Designing a small binder for an ArsR family regulator

The target, a DNA-binding transcriptional regulator of the ArsR family from Gammaproteobacteria: MKRQTAINAFAALAHDVRLGIFQRLVEAGPAGMAAGRIADKLAISPSSLTFHIAHLERAGLVHSRREGRSIIYSADFGAMGSLVDFLTDKCCGGQPEVCRDLGRKQHKAS

The starting design, a 66-residue minibinder: SPERRLRLSEFLLPITDFGTRRLEEEEEEDPDDPDLRAILRSLRTIRDAAGDEYEEVRREIERERQ

The binder's first helix lies against target Gln23, Glu27, Leu87, Thr88 and Asp89. Its second covers a hydrophobic patch of target Ile7, Phe10, Leu13, Ala14 and Phe86. Every structure and binding effect here is computed, not measured. Each step makes changes to the parent sequence, the best binder so far, which is initially the starting design.

1. Q: With valine in place of Arg4 and phenylalanine in place of Ile39, is the binder predicted to be at least as good as the parent sequence? A: No, it falls far short, with no reliable pose. In the parent, Arg4 rests on target Glu27, and Ile39 on target Ile7, Phe10 and Phe86. A rigid ring may crowd that patch, though losing the arginine could also matter.

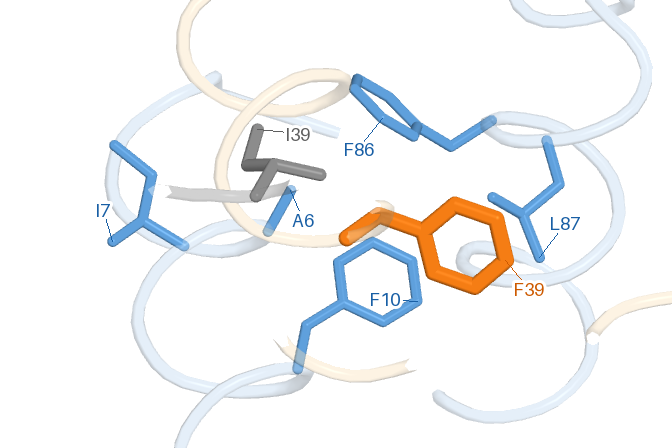
Phenylalanine in place of Ile39, overlaid on the parent's pose near target Ile7, Phe10 and Phe86, with the old side chain gray, the new orange and target residues blue. Throughout, dashed lines are the polar contacts of just the one model drawn; some don't hold up in repeat predictions, and the text doesn't count them.

2. Q: Is predicted binding better with isoleucine in place of Phe11 and aspartate in place of Glu29? A: Not better; about the same, so the parent stays. Phe11 only grazes target Met80, and Ile11 makes no lasting contact. Neither acid at position 29 engages the target, so little is at stake.

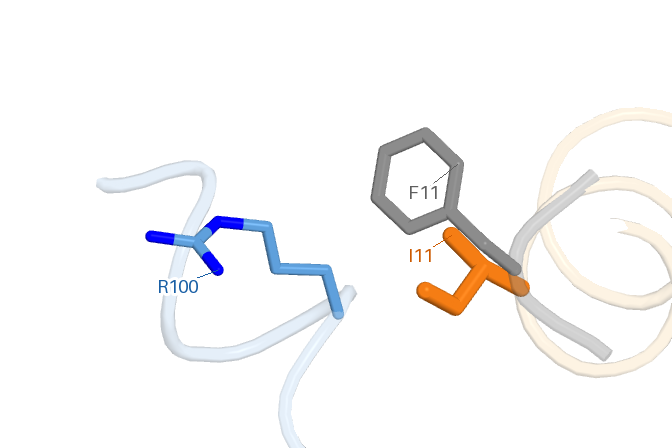
Isoleucine in place of Phe11 near target Arg100, with the old binder overlaid on the new pose.

3. Q: Is it correct that tryptophan in place of Phe18, with isoleucine in place of Leu43, outperforms the parent sequence in prediction? A: Incorrect; it underperforms badly, and its placement is uncertain. Phe18 normally meets target Thr88, while Leu43 sits against target Phe10 and Leu87. Either the larger ring or isoleucine's branch near the backbone could spoil the fit.

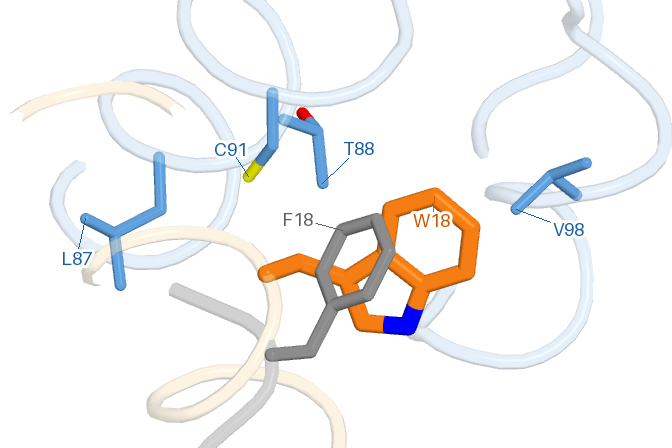
Tryptophan in place of Phe18, with target Leu87, Thr88 and Cys91.

4. Q: Does glutamate in place of Asp35, with phenylalanine in place of Ile39, at least match the parent's predicted binding? A: No, it falls far below, without a dependable pose. The parent's Asp35 lies against target Arg3 and Ile7, and glutamate keeps its charge. Phe39 is shared with step 1, making it the likelier cause, though it is never tested alone.

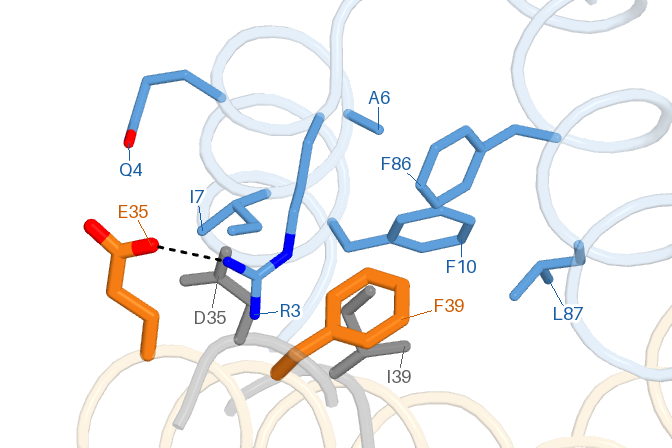
Glutamate in place of Asp35 and phenylalanine in place of Ile39, with target Arg3, Ile7, Phe10 and Phe86.

5. Q: Is binding expected to improve with methionine in place of Leu12 and glycine in place of Pro14? A: Yes, greatly, and this becomes the parent sequence. Leu12 brushes target Gln23, Met12 brushes both Gln23 and Leu19, and binder Arg5 now leans on target Arg24. Position 14 has no steady contact either way. These modest differences hardly explain the gain; removing a proline may relieve strain in the first helix.

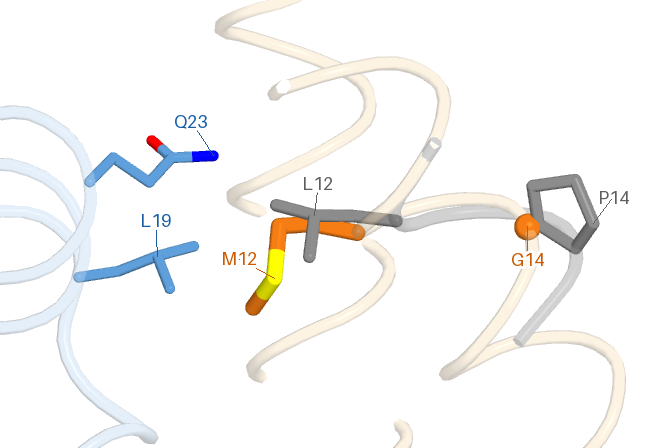
Methionine in place of Leu12 and glycine in place of Pro14, with target Leu19 and Gln23.

6. Q: Is it correct that alanine in place of Arg5, histidine in place of Ser9 and isoleucine in place of Phe18 beat the parent's predicted binding? A: Incorrect; the variant underperforms. Ala5 escapes a like-charge pairing with target Arg24 but gives up the packing there. His9 hydrogen-bonds to target Gln23, which Ser9 only grazes, and Ile18 lightly touches target Thr88, Cys91 and Leu102. Binder Arg22 gains hydrogen bonds to the target's backbone, while binder Ser1 loses one to target Glu27. The additions evidently do not offset the losses.

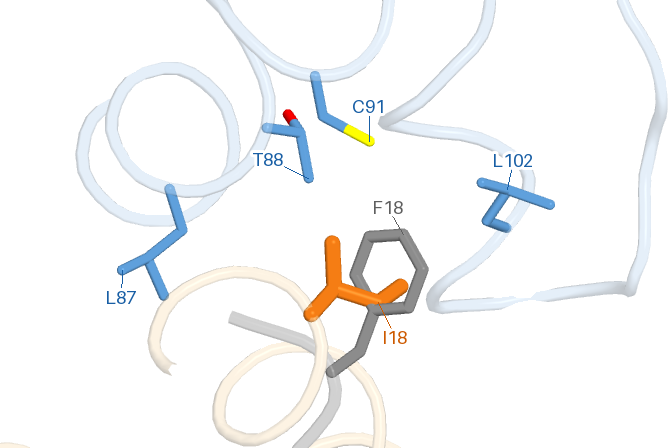
Isoleucine in place of Phe18, with target Leu87, Thr88, Cys91 and Leu102.

7. Q: With isoleucine in place of Leu8 and tyrosine in place of Ala50, does the design meet the parent's predicted standard? A: No, it misses widely. Position 8 moves from target Gln23 and Val26 to Val26 and Glu27. Tyr50 presses on target Leu19 and Gln23, where alanine merely skims Leu19. Binder Arg5 and Ala49 lose their packing on target Arg24 and Asp16, respectively, so the ring may be wedging the surfaces apart.

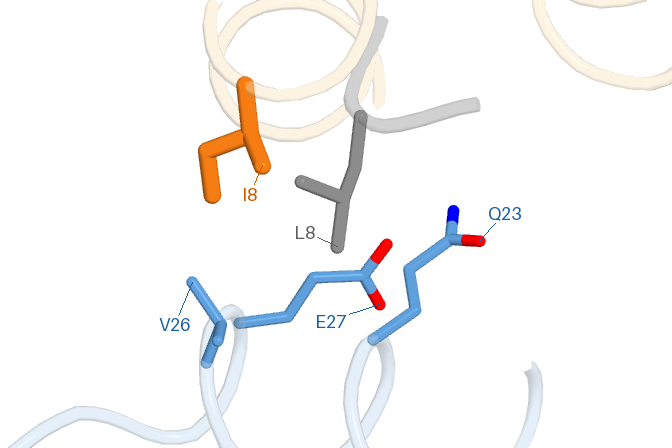
Isoleucine in place of Leu8, with target Gln23, Val26 and Glu27.

8. Q: Is predicted binding better with tyrosine in place of Leu36 and lysine in place of Ile39? A: No, it is far worse, and no trustworthy pose emerges. Leu36 has only a glancing contact with target Arg3. Lys39 would put a charge among target Ile7, Phe10 and Phe86, probably the greater cost, since these nonpolar groups cannot replace the water around it.

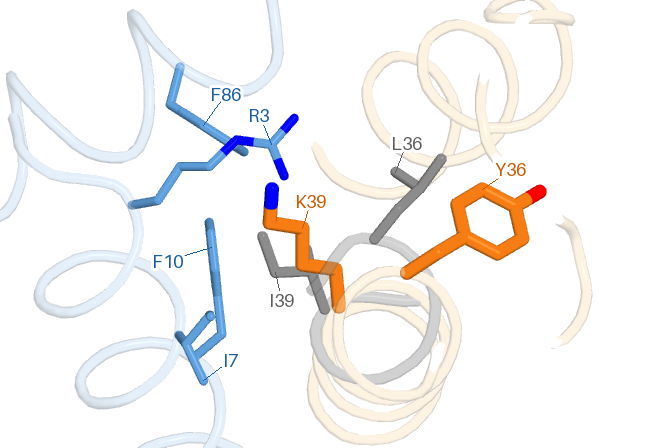
Tyrosine in place of Leu36 and lysine in place of Ile39, overlaid on the parent's pose near target Arg3, Ile7, Phe10 and Phe86.

9. Q: Is it correct that glutamine in place of Arg5, valine in place of Leu8 and lysine in place of Arg22 outperform the parent sequence in prediction? A: Correct, and all three carry forward. Neutral Gln5 lies against target Arg24 and Glu27 without arginine's repulsion from Arg24. Val8 adds target Glu27 to leucine's contacts with Gln23 and Val26, while position 22 stays marginal. Binder Glu53 gains a salt bridge to target Arg24, albeit close to target Glu27. Better charge matching may help, but no change is isolated.

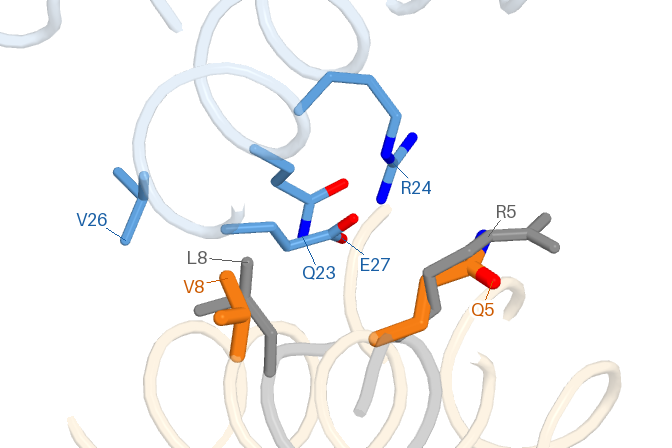
Glutamine in place of Arg5 and valine in place of Leu8, with target Gln23, Arg24, Val26 and Glu27.

10. Q: Does aspartate in place of Gln5, with tyrosine in place of Phe18, at least equal the parent's predicted binding? A: No, it falls well short. Asp5 loses target Arg24 and brings a negative charge beside target Glu27, a plausible penalty. Tyr18 keeps phenylalanine's contact with target Thr88 and adds Leu87, but the pair still loses.

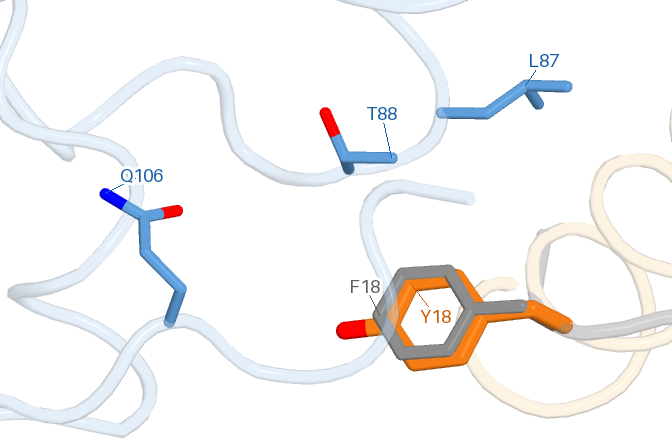
Tyrosine in place of Phe18, with target Leu87, Thr88 and Gln106.

11. Q: Is modelled binding better with histidine in place of Arg4, asparagine in place of Gln5 and serine in place of Val8? A: No, it is much worse, and the pose shifts. His4 still meets target Glu27, but Asn5 no longer reaches target Arg24, and Ser8 loses target Gln23. These smaller side chains seem to cover this stretch less well.

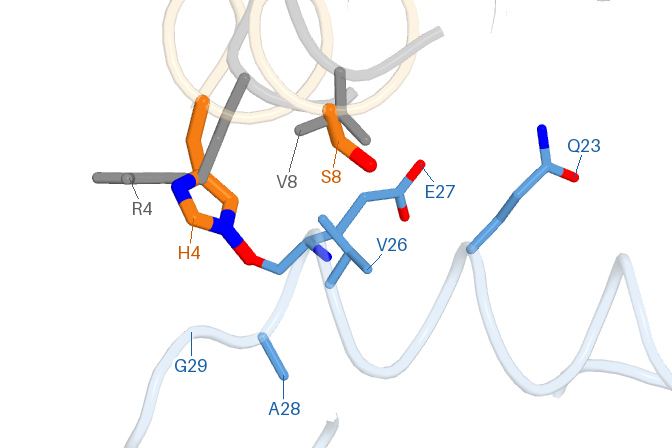
Histidine in place of Arg4 and serine in place of Val8 near target Gln23, Val26 and Glu27, with the old binder overlaid on the new pose.

12. Q: Is it correct that isoleucine in place of Phe11, tyrosine in place of Phe18 and glutamate in place of Leu43 beat the parent's predicted binding? A: Incorrect; the variant is far weaker, with no credible placement. Phe11 by now rests on target Met80 and Val84, so replacing it may cost more than in step 2. Tyr18 alters the ring beside target Thr88. The chief suspect is Glu43, a charge aimed at hydrophobic target Phe10 and Leu87.

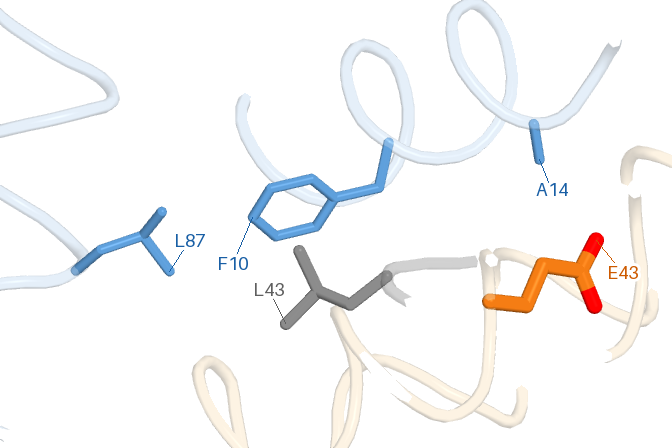
Glutamate in place of Leu43, with target Phe10, Ala14 and Leu87.

13. Q: With glycine in place of Arg4, glutamate in place of Pro34 and methionine in place of Ile39, does predicted binding hold up? A: No, it drops steeply. Met39 keeps target Ile7, Phe10 and Phe86, and position 34 stays clear of the interface, but Gly4 scarcely reaches target Glu27. The binder shifts, and its Ile15, Phe18 and Glu53 lose target Val84, Thr88 and Arg24, respectively. Arg4 may help hold the first helix in position.

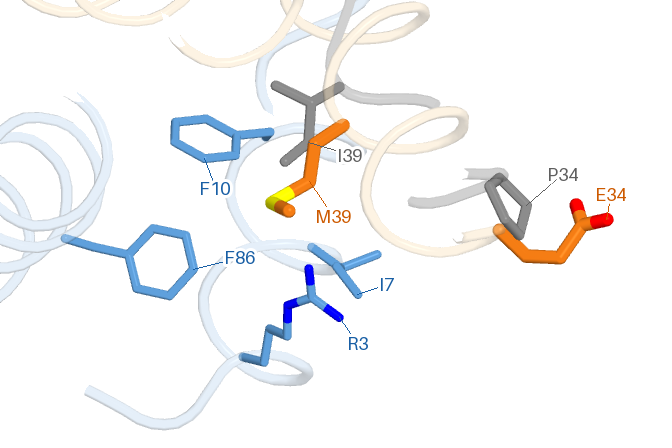
Glutamate in place of Pro34 and methionine in place of Ile39, with target Arg3, Ile7, Phe10 and Phe86.

14. Q: Is binding expected to improve with valine in place of Gln5, isoleucine in place of Val8 and glutamate in place of Leu43? A: No, it worsens greatly, and the pose is unresolved. The first two changes alter the parent's contacts along target Gln23 to Glu27. Glu43 again faces target Phe10 and Leu87, and burying its charge could account for both this result and step 12.

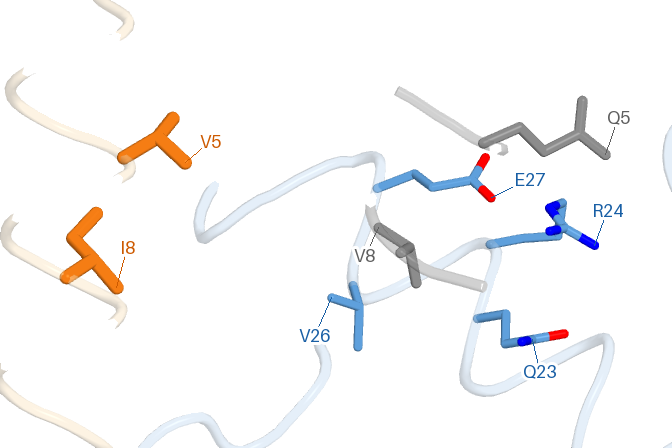
Valine in place of Gln5 and isoleucine in place of Val8, overlaid on the parent's pose near target Gln23, Arg24, Val26 and Glu27.

15. Q: Is it correct that tryptophan in place of Gln5, isoleucine in place of Ser9 and methionine in place of Leu43 outperform the parent in prediction? A: Incorrect; they underperform heavily, leaving no convincing pose. Trp5 and Ile9 add nonpolar bulk where the parent meets polar target Gln23, Arg24 and Glu27. Met43 stays hydrophobic, so leucine's shape may matter too, though the causes cannot be separated.

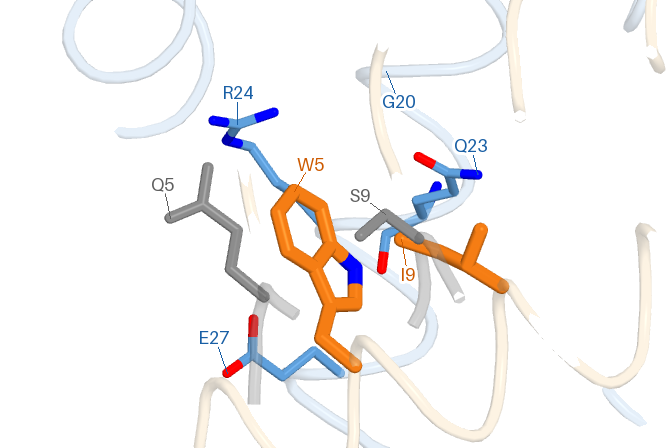
Tryptophan in place of Gln5 and isoleucine in place of Ser9, with target Gln23, Arg24 and Glu27.

16. Q: Does leucine in place of Ile39, with isoleucine in place of Ala49, reach the parent's predicted level? A: Yes, and surpasses it, becoming the parent sequence. Leu39 preserves the packing on target Ile7, Phe10 and Phe86. Where Ala49 skims target Asp16 and Leu19, Ile49 settles against both and His15, plausibly filling spare room. Binder Asp35 gains a salt bridge to target Arg3, though binder Phe18 leaves target Thr88. Either change could contribute.

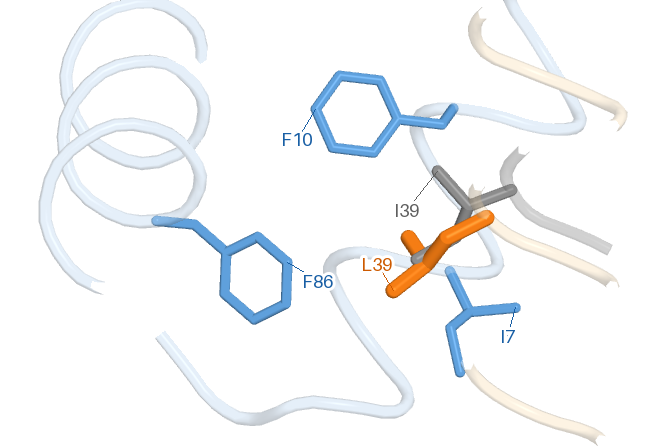
Leucine in place of Ile39, with target Ile7, Phe10 and Phe86.

17. Q: Is predicted binding better with arginine in place of Val8 and tyrosine in place of Lys22? A: No, it is far worse. Arg8 forms a salt bridge with target Glu27 but loses target Val26 and approaches positively charged target Arg24. Tyr22 keeps lysine's contact with target Cys91 and hydrogen-bonds to the backbone of target Lys90. Binder Gln5 loses target Arg24 and Glu27, and binder Phe11 loses target Met80, which probably outweighs the new bonds.

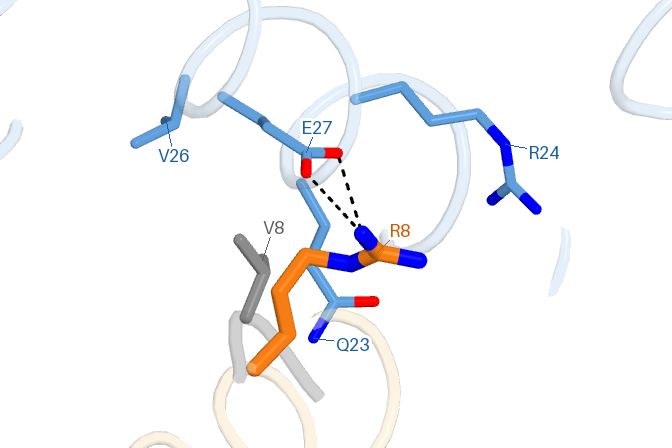
Arginine in place of Val8, with target Gln23, Arg24, Val26 and Glu27.

The best design comes from step 16 and carries Gln5, Val8, Met12, Gly14, Lys22, Leu39 and Ile49. It is predicted to bind far better than the start, with a confidently modelled interface.

Its sequence: SPERQLRVSEFMLGITDFGTRKLEEEEEEDPDDPDLRALLRSLRTIRDIAGDEYEEVRREIERERQ

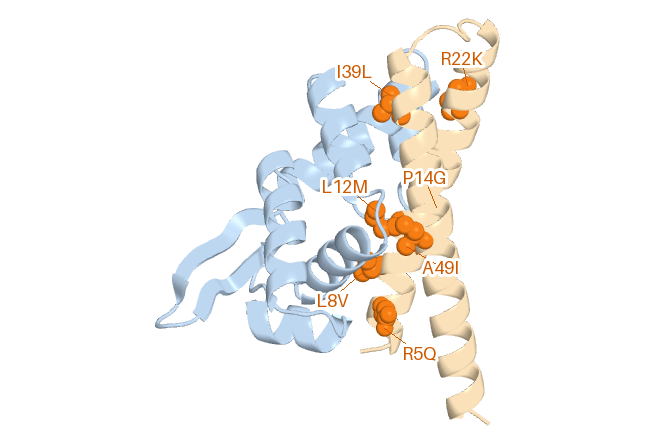
The whole final complex, with the target pale blue, the binder pale orange and side chains that differ from the start as orange spheres.

The predictions favor an aliphatic second helix: binder Leu39, Leu43 and Ile46 around target Phe10, extended by Ile49 toward target His15, Asp16 and Leu19. On the first helix, they favor Arg4, neutral Gln5 and compact Val8 along target Gln23 to Glu27, Met12 at target Gln23, and hydrophobic Phe11, Ile15 and Phe18 across target Met80, Val84, Leu87 and Cys91. Binder Asp33 and Asp35 pair with target Arg3, binder Glu26 with target Lys90, and binder Glu53 with target Arg24.

Because changes come in groups, the warnings are inferences. The predictions argue against proline at binder position 14, a ring or charge at 39, replacing Leu43 or Phe18, and charges at 5 or 8, where target Arg24 and Glu27 present opposite charges together. They favor preserving close packing over adding a hydrogen bond or salt bridge at its expense.